Interviewer: The target is a tail fiber assembly protein from Paenibacillus, with this sequence: MSKIGPKVYYRKTTGEVIYITSQVESPWAVETTKEQDMGFYPQLKGFDPEQVDVLKLEFDKYTEDFTRAKSYWVNPDTGKLEFAYVDTGESKPDYQAPLTEQVSDLKARQDSTEAALLALMDVTKA

The starting minibinder is: MSEKKEEYIALLRELIEIIERYIGNGKISEIRKEVMENLADYDLDDEIYEAVEDIFEEMEEEEKRKDEKDLENKVKSLILQLKVNLEKEAQ

The predicted pose of the binder on its target:
């Protein structure tokens, strides 16, 4: 059984998401090319390949972010997927990094701080 | 083996044909029935039979939820995956 994560197709210049391919877990799961996807999916037909980019996501990683978000895009300056989780009522959504990654980053910093504190405690015992 | 490889290629072609024929118009349970009847004619690993059942069970659950867009996307992804596999095996 192989697992293939979703692919986010978006407009290079605006970051507007055009289509997200379904993730797959099956014995037939295989990485498809941009050319194969754009030739097959009707939502991608008619786009100039030079104006479309693709972002490959890990299997299952952002499922909760997609469920919770009000909107999403690929930030054209960073090439990273961003989510707006609340409706501010303003014309521009409040895009931010995936909450999944923010929680992971906070955990890593907490662990690093604890390790540094333990190392400092060992030095002061000497 | 060449004989098992030719049998597998034939299977992939039949799966694609069945699934494409019913896309947009058929019930997943009817597609599943026809697929499983065709699989019975092949000597495949049990893991493949189980995987096919699991895939259709998931699609039937999405059909029950009436999430037509998610179901259509999953079916299209399956068709493309099968087509890519067929191309590789036929080389």
């Amino acid at each position: 059984m192989s697992k293939i994560g979703p692919k986010v197709y978006y407009r290079k210049t605006t970051g507007e998401v055009i289509y997200i391919t379904s993730q797959v877990e099956s014995p037939w799961a295989v990485e498809t090319t941009k050319e194969q996807d754009m030739g097959f999916y009707p939502q991608l037909k008619g786009f100039d390949p030079e104006q479309v980019d693709v972002l490959k996501l890990e299997f299952d990683k952002y499922t909760e972010d997609f469920t919770r978000a009000k909107s999403y895009w690929v930030n054209p300056d960073t090439g990273k997927l961003e989510f707006a989780y609340v409706d501010t009522g303003e014309s521009k959504p409040d895009y931010q990094a995936p909450l999944t990654e923010q929680v992971s980053d906070l955990k890593a910093r907490q662990d690093s701080t604890e390790a540094a504190l333990l190392a400092l405690m060992d030095v002061t015992k000497a | 083996m060449s004989e098992k490889k030719e049998e597998y290629i034939a299977l992939l072609r039949e799966l694609i044909e069945i699934i494409e024929r019913y896309i947009g118009n058929g019930k997943i349970s009817e597609i599943r029935k026809e697929v499983m009847e065709n699989l019975a004619d092949y000597d495949l690993d049990d893991e493949i039979y189980e995987a096919v059942e699991d895939i259709f069970e998931e699609m039937e659950e999405e059909e029950k939820r009436k999430d037509e867009k998610d179901l259509e996307n999953k079916v299209k992804s399956l068709i493309l995956q099968l087509k890519v596999n067929l191309e590789k095996e036929a080389q």

Designer: Every structure and effect here is computed, and none rests on a binding measurement.

Interviewer: How does a candidate with I28V, N85F and A90E fare?

Designer: It is predicted to bind about as well as the start, which remains the reference. On binder helix 4, Asn85 touches target Trp28 and hydrogen-bonds to its backbone. Phenylalanine gives up that bond but reaches target Val30, perhaps an even trade. Binder positions 28 and 90 make no lasting contact before or after.

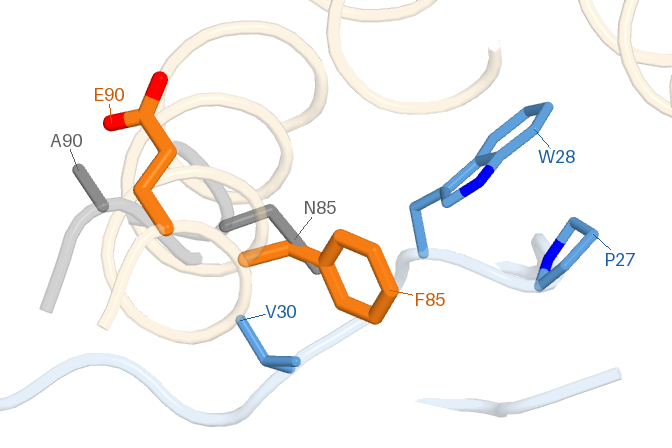
N85F and A90E with target Pro27, Trp28 and Val30; old side chains are gray, new ones orange and target residues blue. Only one of the repeated predictions is pictured each time, with dashes for its possible hydrogen bonds; some don't hold up in repeat predictions, and the text doesn't count them.

Interviewer: What about K74E, L80R and E87Q, all on helix 4?

Designer: That comes out far behind in the prediction, with no reliable placement on the target. Binder Leu80 normally rests against target Thr32, Phe40 and Tyr41, a largely nonpolar patch that probably suits a charged arginine poorly. Binder Lys74 and Glu87 only graze the target.

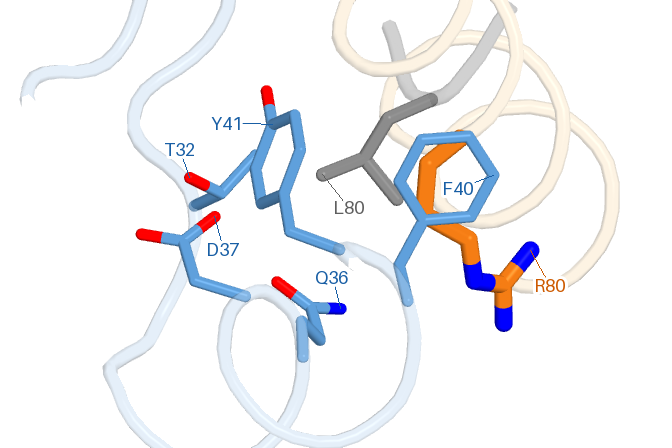
L80R, laid onto the earlier pose, with target Thr32, Phe40 and Tyr41.

Interviewer: And L12P, K74N and K83E?

Designer: A much poorer predicted binder, again without a trustworthy pose. Binder Leu12 meets target Trp28 from helix 1, and proline could both disrupt that helix and remove the contact. The replaced lysines only brush target Ser22 and Phe40.

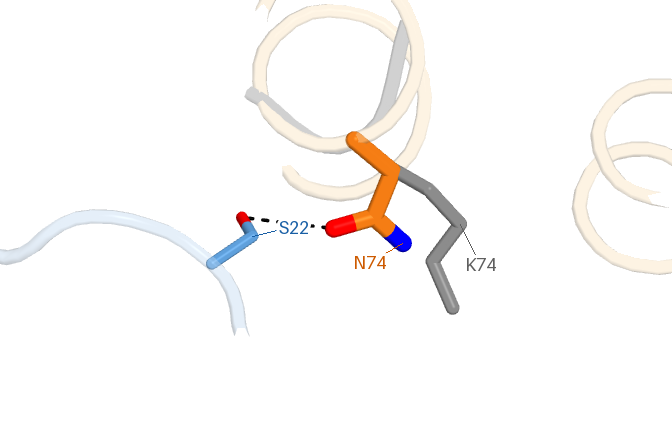
K74N with target Ser22.

Interviewer: Suppose the changes are L78I, K83M and V84E.

Designer: The candidate is predicted to bind far more weakly, and its position is uncertain. Binder Val84 lies against target Val30, so glutamate would press a charge onto a hydrophobic neighbor. That is my main suspect, since binder Leu78 and Lys83 have only marginal contacts.

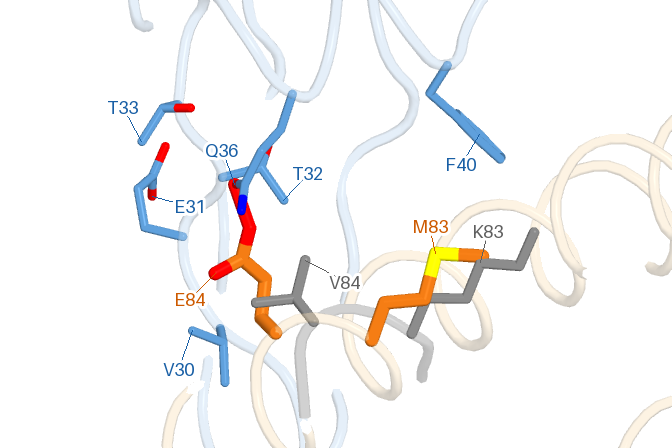
V84E and K83M with target Val30, Gln36 and Phe40.

Interviewer: How about I55T, K76Q and N85K?

Designer: They come out behind in the prediction. Binder Lys76 spans target Phe40, Tyr41 and Pro42, while glutamine keeps only Tyr41. Binder Thr55, on helix 3, loses isoleucine's contact with target Ser26, and binder Lys85 lacks the backbone bond to target Trp28. The loss of coverage may matter, but no change is tested alone.

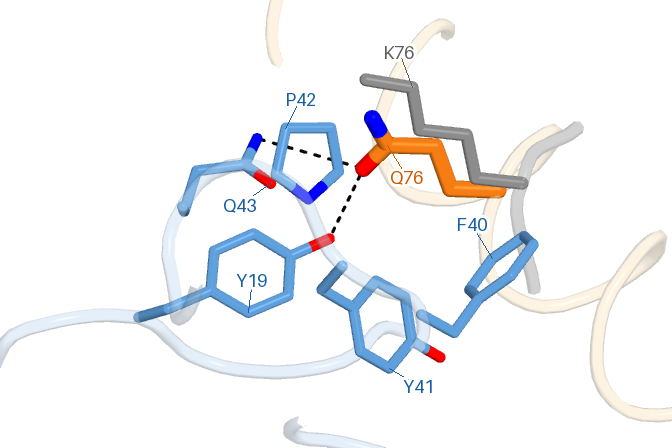
K76Q with target Phe40, Tyr41 and Pro42.

Interviewer: What happens with L15M, V52D and E87D?

Designer: Predicted binding is much weaker. Binder Leu15 and Val52 flank target Trp28 from helices 1 and 3. Methionine loses that contact, while aspartate stays against the ring, where shedding water from its charge is probably costly. Binder Asp87 loses a faint contact with target Gln36.

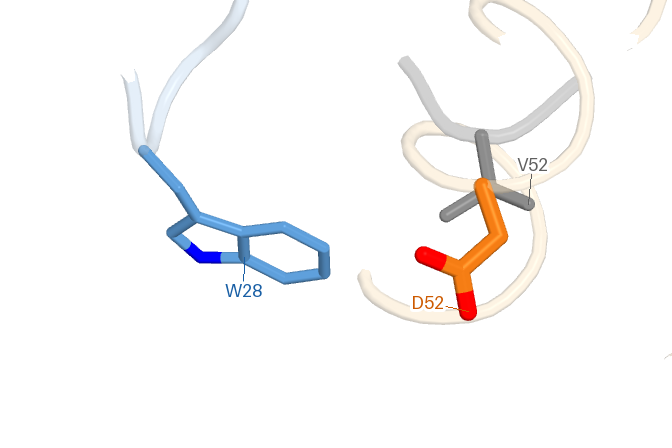
V52D with target Trp28.

Interviewer: And A51M, I55V and L80M?

Designer: This is a poorer predicted binder. Binder Met51 meets target Met1 and Pro27, just as alanine does. Binder Val55 and Leu12 lose target Trp28, and binder Met80 trades target Tyr41 for Gln36. All three changes stay hydrophobic, so shape seems to matter too.

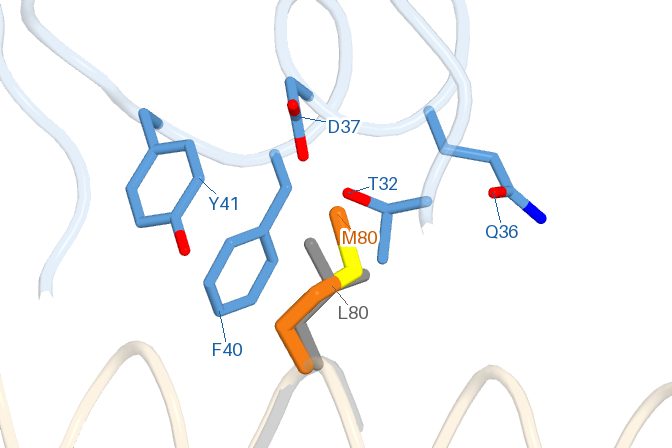
L80M with target Thr32, Gln36, Phe40 and Tyr41.

Interviewer: What do L15F, L80I and L82F give?

Designer: A candidate far behind in the prediction. Binder Phe15 loses leucine's contact with target Trp28, while binder Phe82 keeps its own; the larger rings may crowd the helices there. Binder Ile80 retains leucine's partners and adds target Gln36, so its contacts offer no explanation.

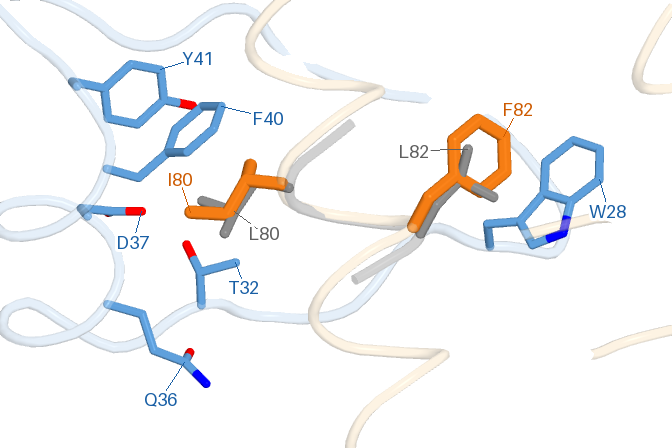
L80I and L82F with target Trp28, Phe40 and Tyr41.

Interviewer: How do A51G, K76Y and L80I compare?

Designer: They are predicted to bind more tightly, and all three enter the reference. Binder Tyr76 covers target Phe40, Tyr41 and Pro42 as lysine does, but a ring plausibly suits those rings better. Binder Ile80 adds target Gln36 and Asp37, while binder Gly51 draws back from target Met1 and Pro27. The credit can't be divided.

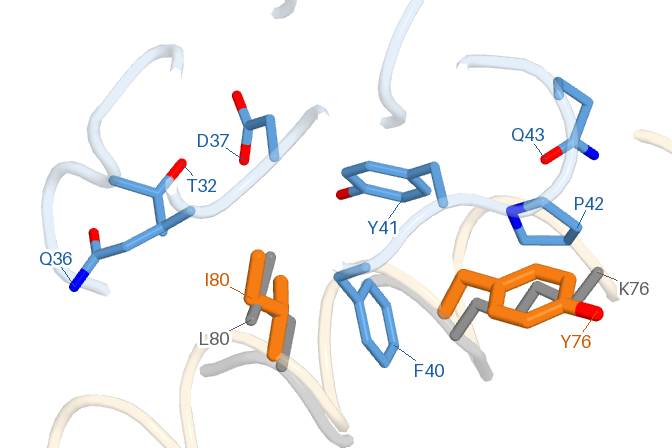
L80I and K76Y with target Gln36, Asp37, Phe40, Tyr41 and Pro42.

Interviewer: From there, what about I55N, N73I and S77N?

Designer: The prediction puts that far behind, with no dependable pose. On helix 4, binder Asn73 hydrogen-bonds to target Tyr19, and binder Ser77 to target Tyr41 and the Ser22 backbone. Isoleucine can't form the first bond, and asparagine may be too large for serine's place. Binder Ile55 only skims the target.

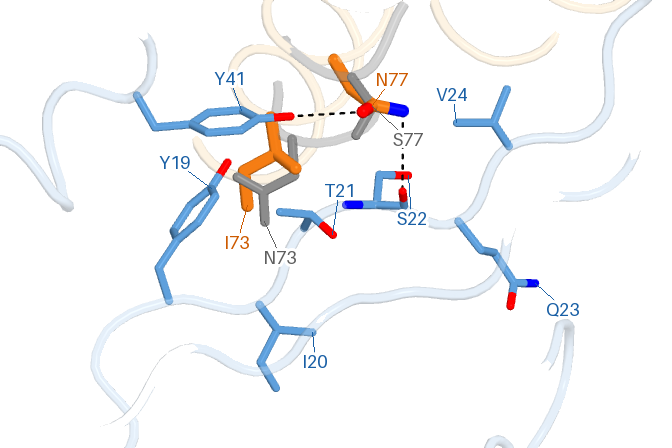
S77N and N73I with target Tyr19, Ser22 and Tyr41.

Interviewer: And K74R, Y76F and I79L?

Designer: Weaker predicted binding, for reasons the contacts don't make clear. Binder Phe76 and Leu79 keep their predecessors' partners around target Phe40, and binder Arg74 remains peripheral. Binder Ser77 does slip away from target Ser22.

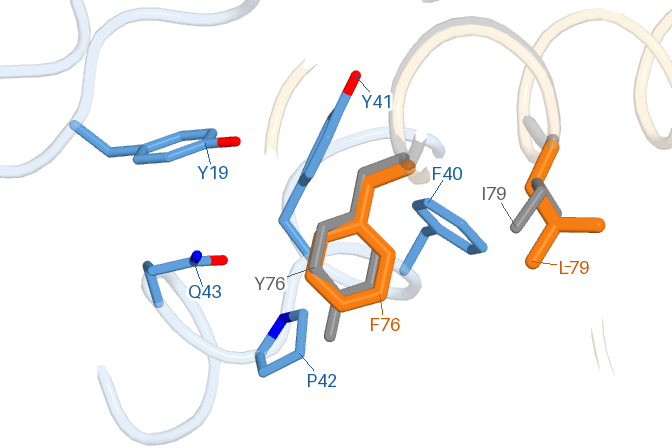
Y76F and I79L with target Phe40, Tyr41 and Pro42.

Interviewer: What if Y76F comes with I55E and Q81L?

Designer: That also comes out behind in the prediction. Binder Leu81 keeps glutamine's contacts with target Val24 and Val30 and adds Trp28, but binder Ser77 loses target Ser22 and binder Leu15 loses Trp28. Binder Glu55 brings a like charge near target Glu25. Both Phe76 candidates trail, hinting that tyrosine's hydroxyl helps.

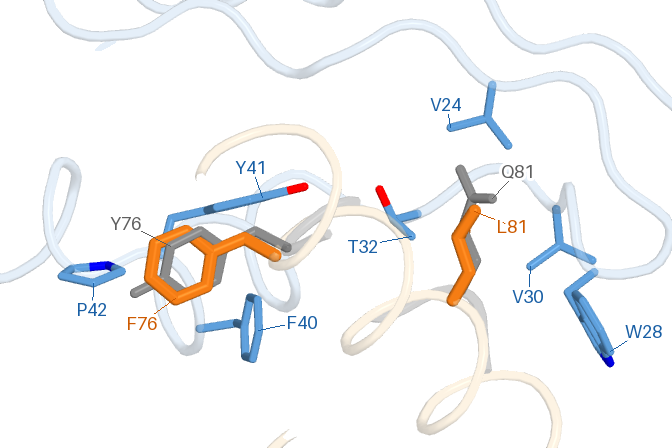
Q81L and Y76F with target Val24, Trp28, Val30 and Phe40.

Interviewer: How about I55G, L82H and N85A?

Designer: It is a far poorer predicted binder, with no convincing placement. Binder Leu82 and Asn85 both contact target Trp28. Histidine is more polar than leucine, alanine can't make asparagine's hydrogen bond, and glycine may loosen helix 3, so the tryptophan's surroundings probably suffer.

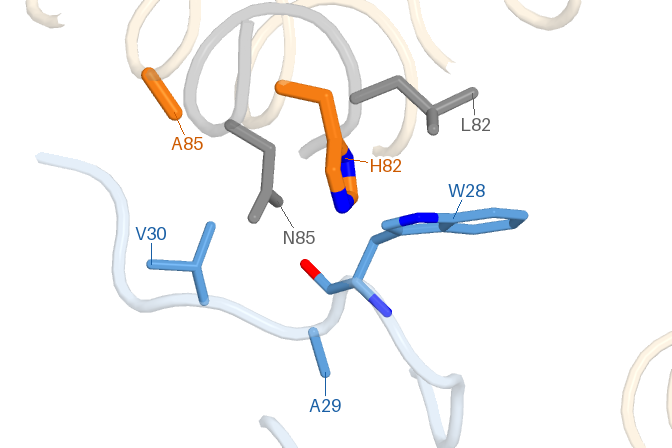
L82H and N85A, laid onto the earlier pose, with target Trp28, Ala29 and Val30.

Interviewer: And Y8L, I55T and K74Y?

Designer: This candidate comes out ahead in the prediction and becomes the reference. Binder Thr55 hydrogen-bonds to target Ser26, which isoleucine only grazes, and binder Tyr74 settles against target Val24, where lysine just brushes Ser22. Binder Asn73 gains a bond to target Gln43. These gains apparently outweigh losing binder Tyr8's bond to target Trp28. I55T also appears in an earlier losing candidate, so context seems important.

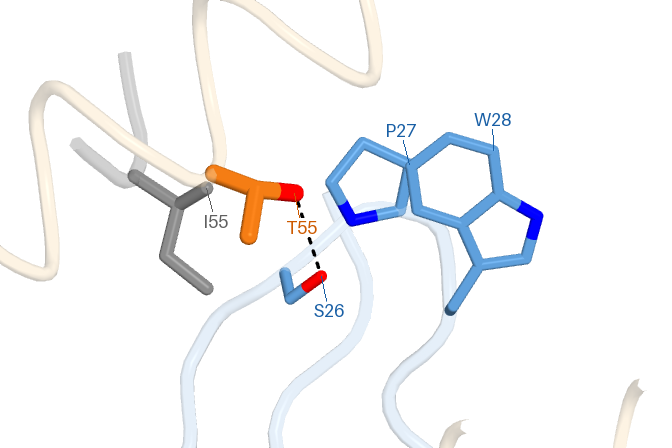
I55T, with the old binder laid onto the new pose, beside target Ser26, Pro27 and Trp28.

Interviewer: What do L8I, I80L and Q81R do?

Designer: They are predicted to bind much more weakly. Binder Arg81 keeps glutamine's contacts, including its bond to the target Val30 backbone, but may sit badly as a charge among target Ile4, Val24 and Val30. Binder Leu80 loses target Gln36 and Asp37, and binder position 8 stays out of contact.

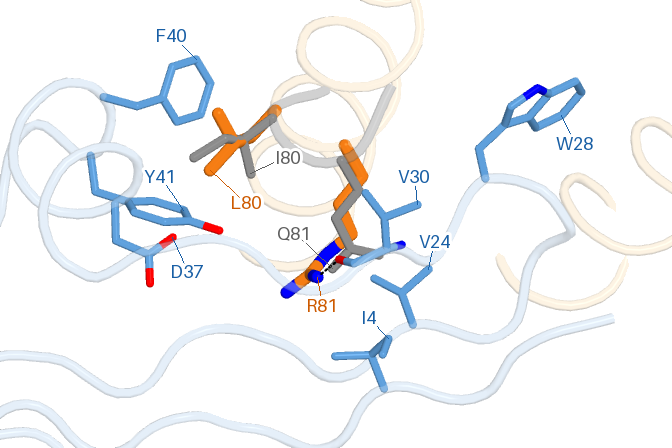
Q81R and I80L with target Ile4, Val24, Val30 and Phe40.

Interviewer: What about G51Q, E58T and L78Y?

Designer: Far behind in the prediction. Binder Tyr78 goes beyond leucine's light touch, meeting target Val24 and bonding to the Glu25 backbone. Binder Thr58 removes a like-charge pairing with that glutamate but loses target Met1. Meanwhile binder Gln51 meets target Trp28 as binder Leu12 and Val52 lose it, so the added bulk may displace better partners.

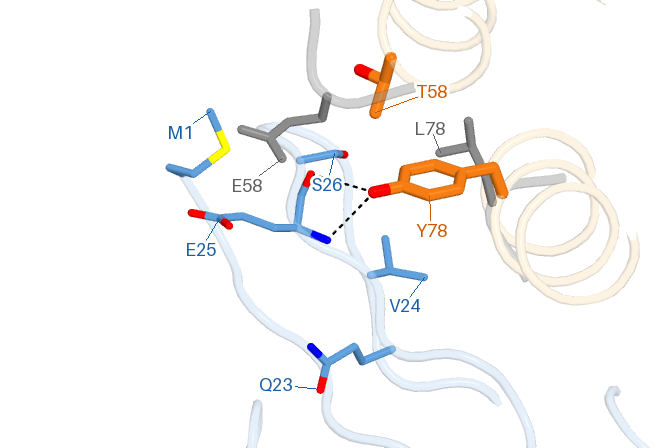
L78Y and E58T with target Met1, Val24 and Glu25.

Interviewer: And I79P, Q81R and V84T?

Designer: Predicted binding is far weaker, and the pose is unreliable. Proline replaces binder Ile79, a partner of target Phe40, and probably distorts helix 4. Arginine again takes position 81, and threonine puts a hydroxyl where binder Val84 meets target Val30.

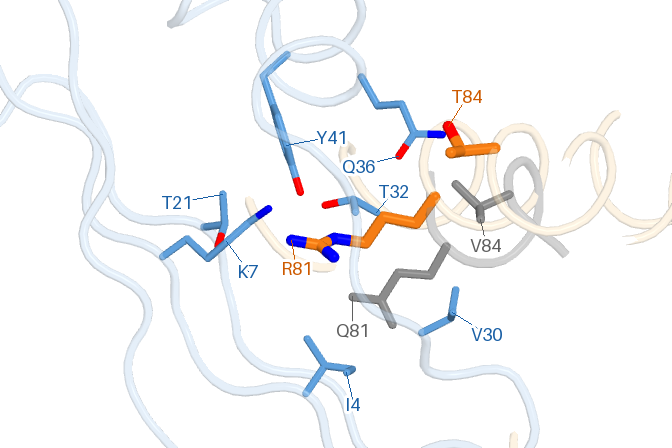
Q81R and V84T, laid onto the earlier pose, with target Ile4, Val30 and Thr32.

Interviewer: How do S77A, I80L and N85K fare?

Designer: They make a better predicted binder, and all are kept. Binder Ala77 and Lys85 give up backbone hydrogen bonds but stay against target Ser22 and Trp28, with lysine also reaching target Val30. Binder Leu80 keeps isoleucine's partners except target Gln36. Binder Leu8, Leu11 and Leu15 now close onto target Trp28, which may explain the gain. I80L and N85K each appear in losing candidates too, so the credit belongs to the combination.

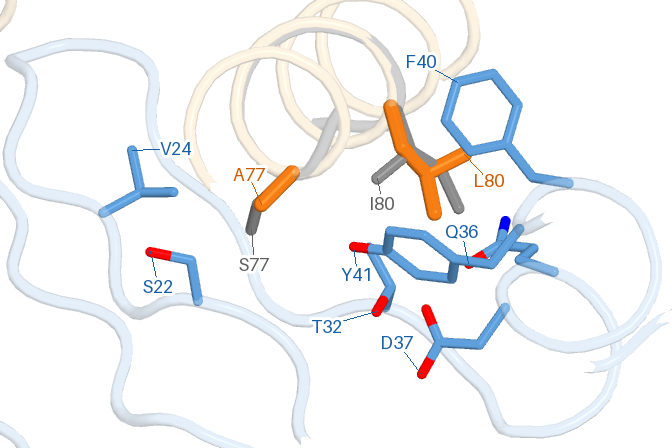
I80L and S77A with target Ser22, Thr32, Phe40 and Tyr41.

Interviewer: Which design is best overall?

Designer: That last candidate, predicted to bind far more tightly than the start, with a confidently modelled interface. It carries Y8L, A51G, I55T, K74Y, K76Y, S77A and N85K, with position 80 back at leucine.

Its sequence is: MSEKKEELIALLRELIEIIERYIGNGKISEIRKEVMENLADYDLDDEIYEGVEDTFEEMEEEEKRKDEKDLENYVYALILQLKVKLEKEAQ

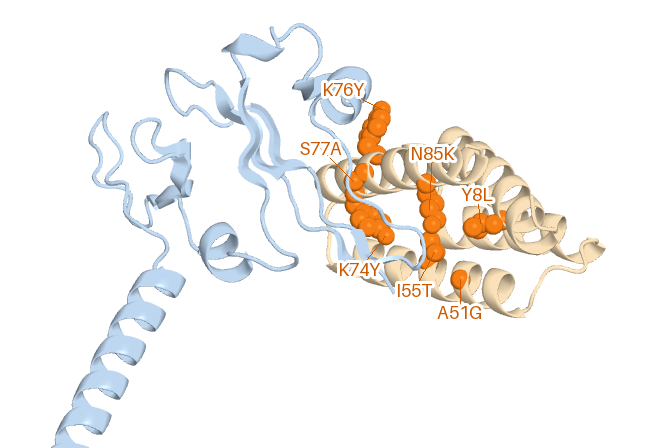
The final complex, target pale blue and binder pale orange, with side chains that differ from the start as orange spheres.

Interviewer: What does this target want from a binder?

Designer: The predictions favor a nonpolar enclosure for target Trp28, built from binder leucines 8, 11, 12, 15 and 82, Val52 and the long side chain of Lys85. Around target Phe40, Tyr41 and Pro42, they favor tyrosine at binder position 76, isoleucine at 79, and leucine or isoleucine at 80.

Between those patches, the favored binder has Tyr74 against target Val24, a small residue at 77, and neutral Gln81 and Val84 against target Val30. Hydrogen bonds come from binder Gln81 to the Val30 backbone, binder Thr55 to target Ser26, and binder Asn73 to target Tyr19 and Gln43.

The predictions disfavor charges at binder positions 52, 80, 81 and 84, prolines within the helices, and bulkier side chains crowding target Trp28. Since the changes come in groups, each single-position preference remains an inference.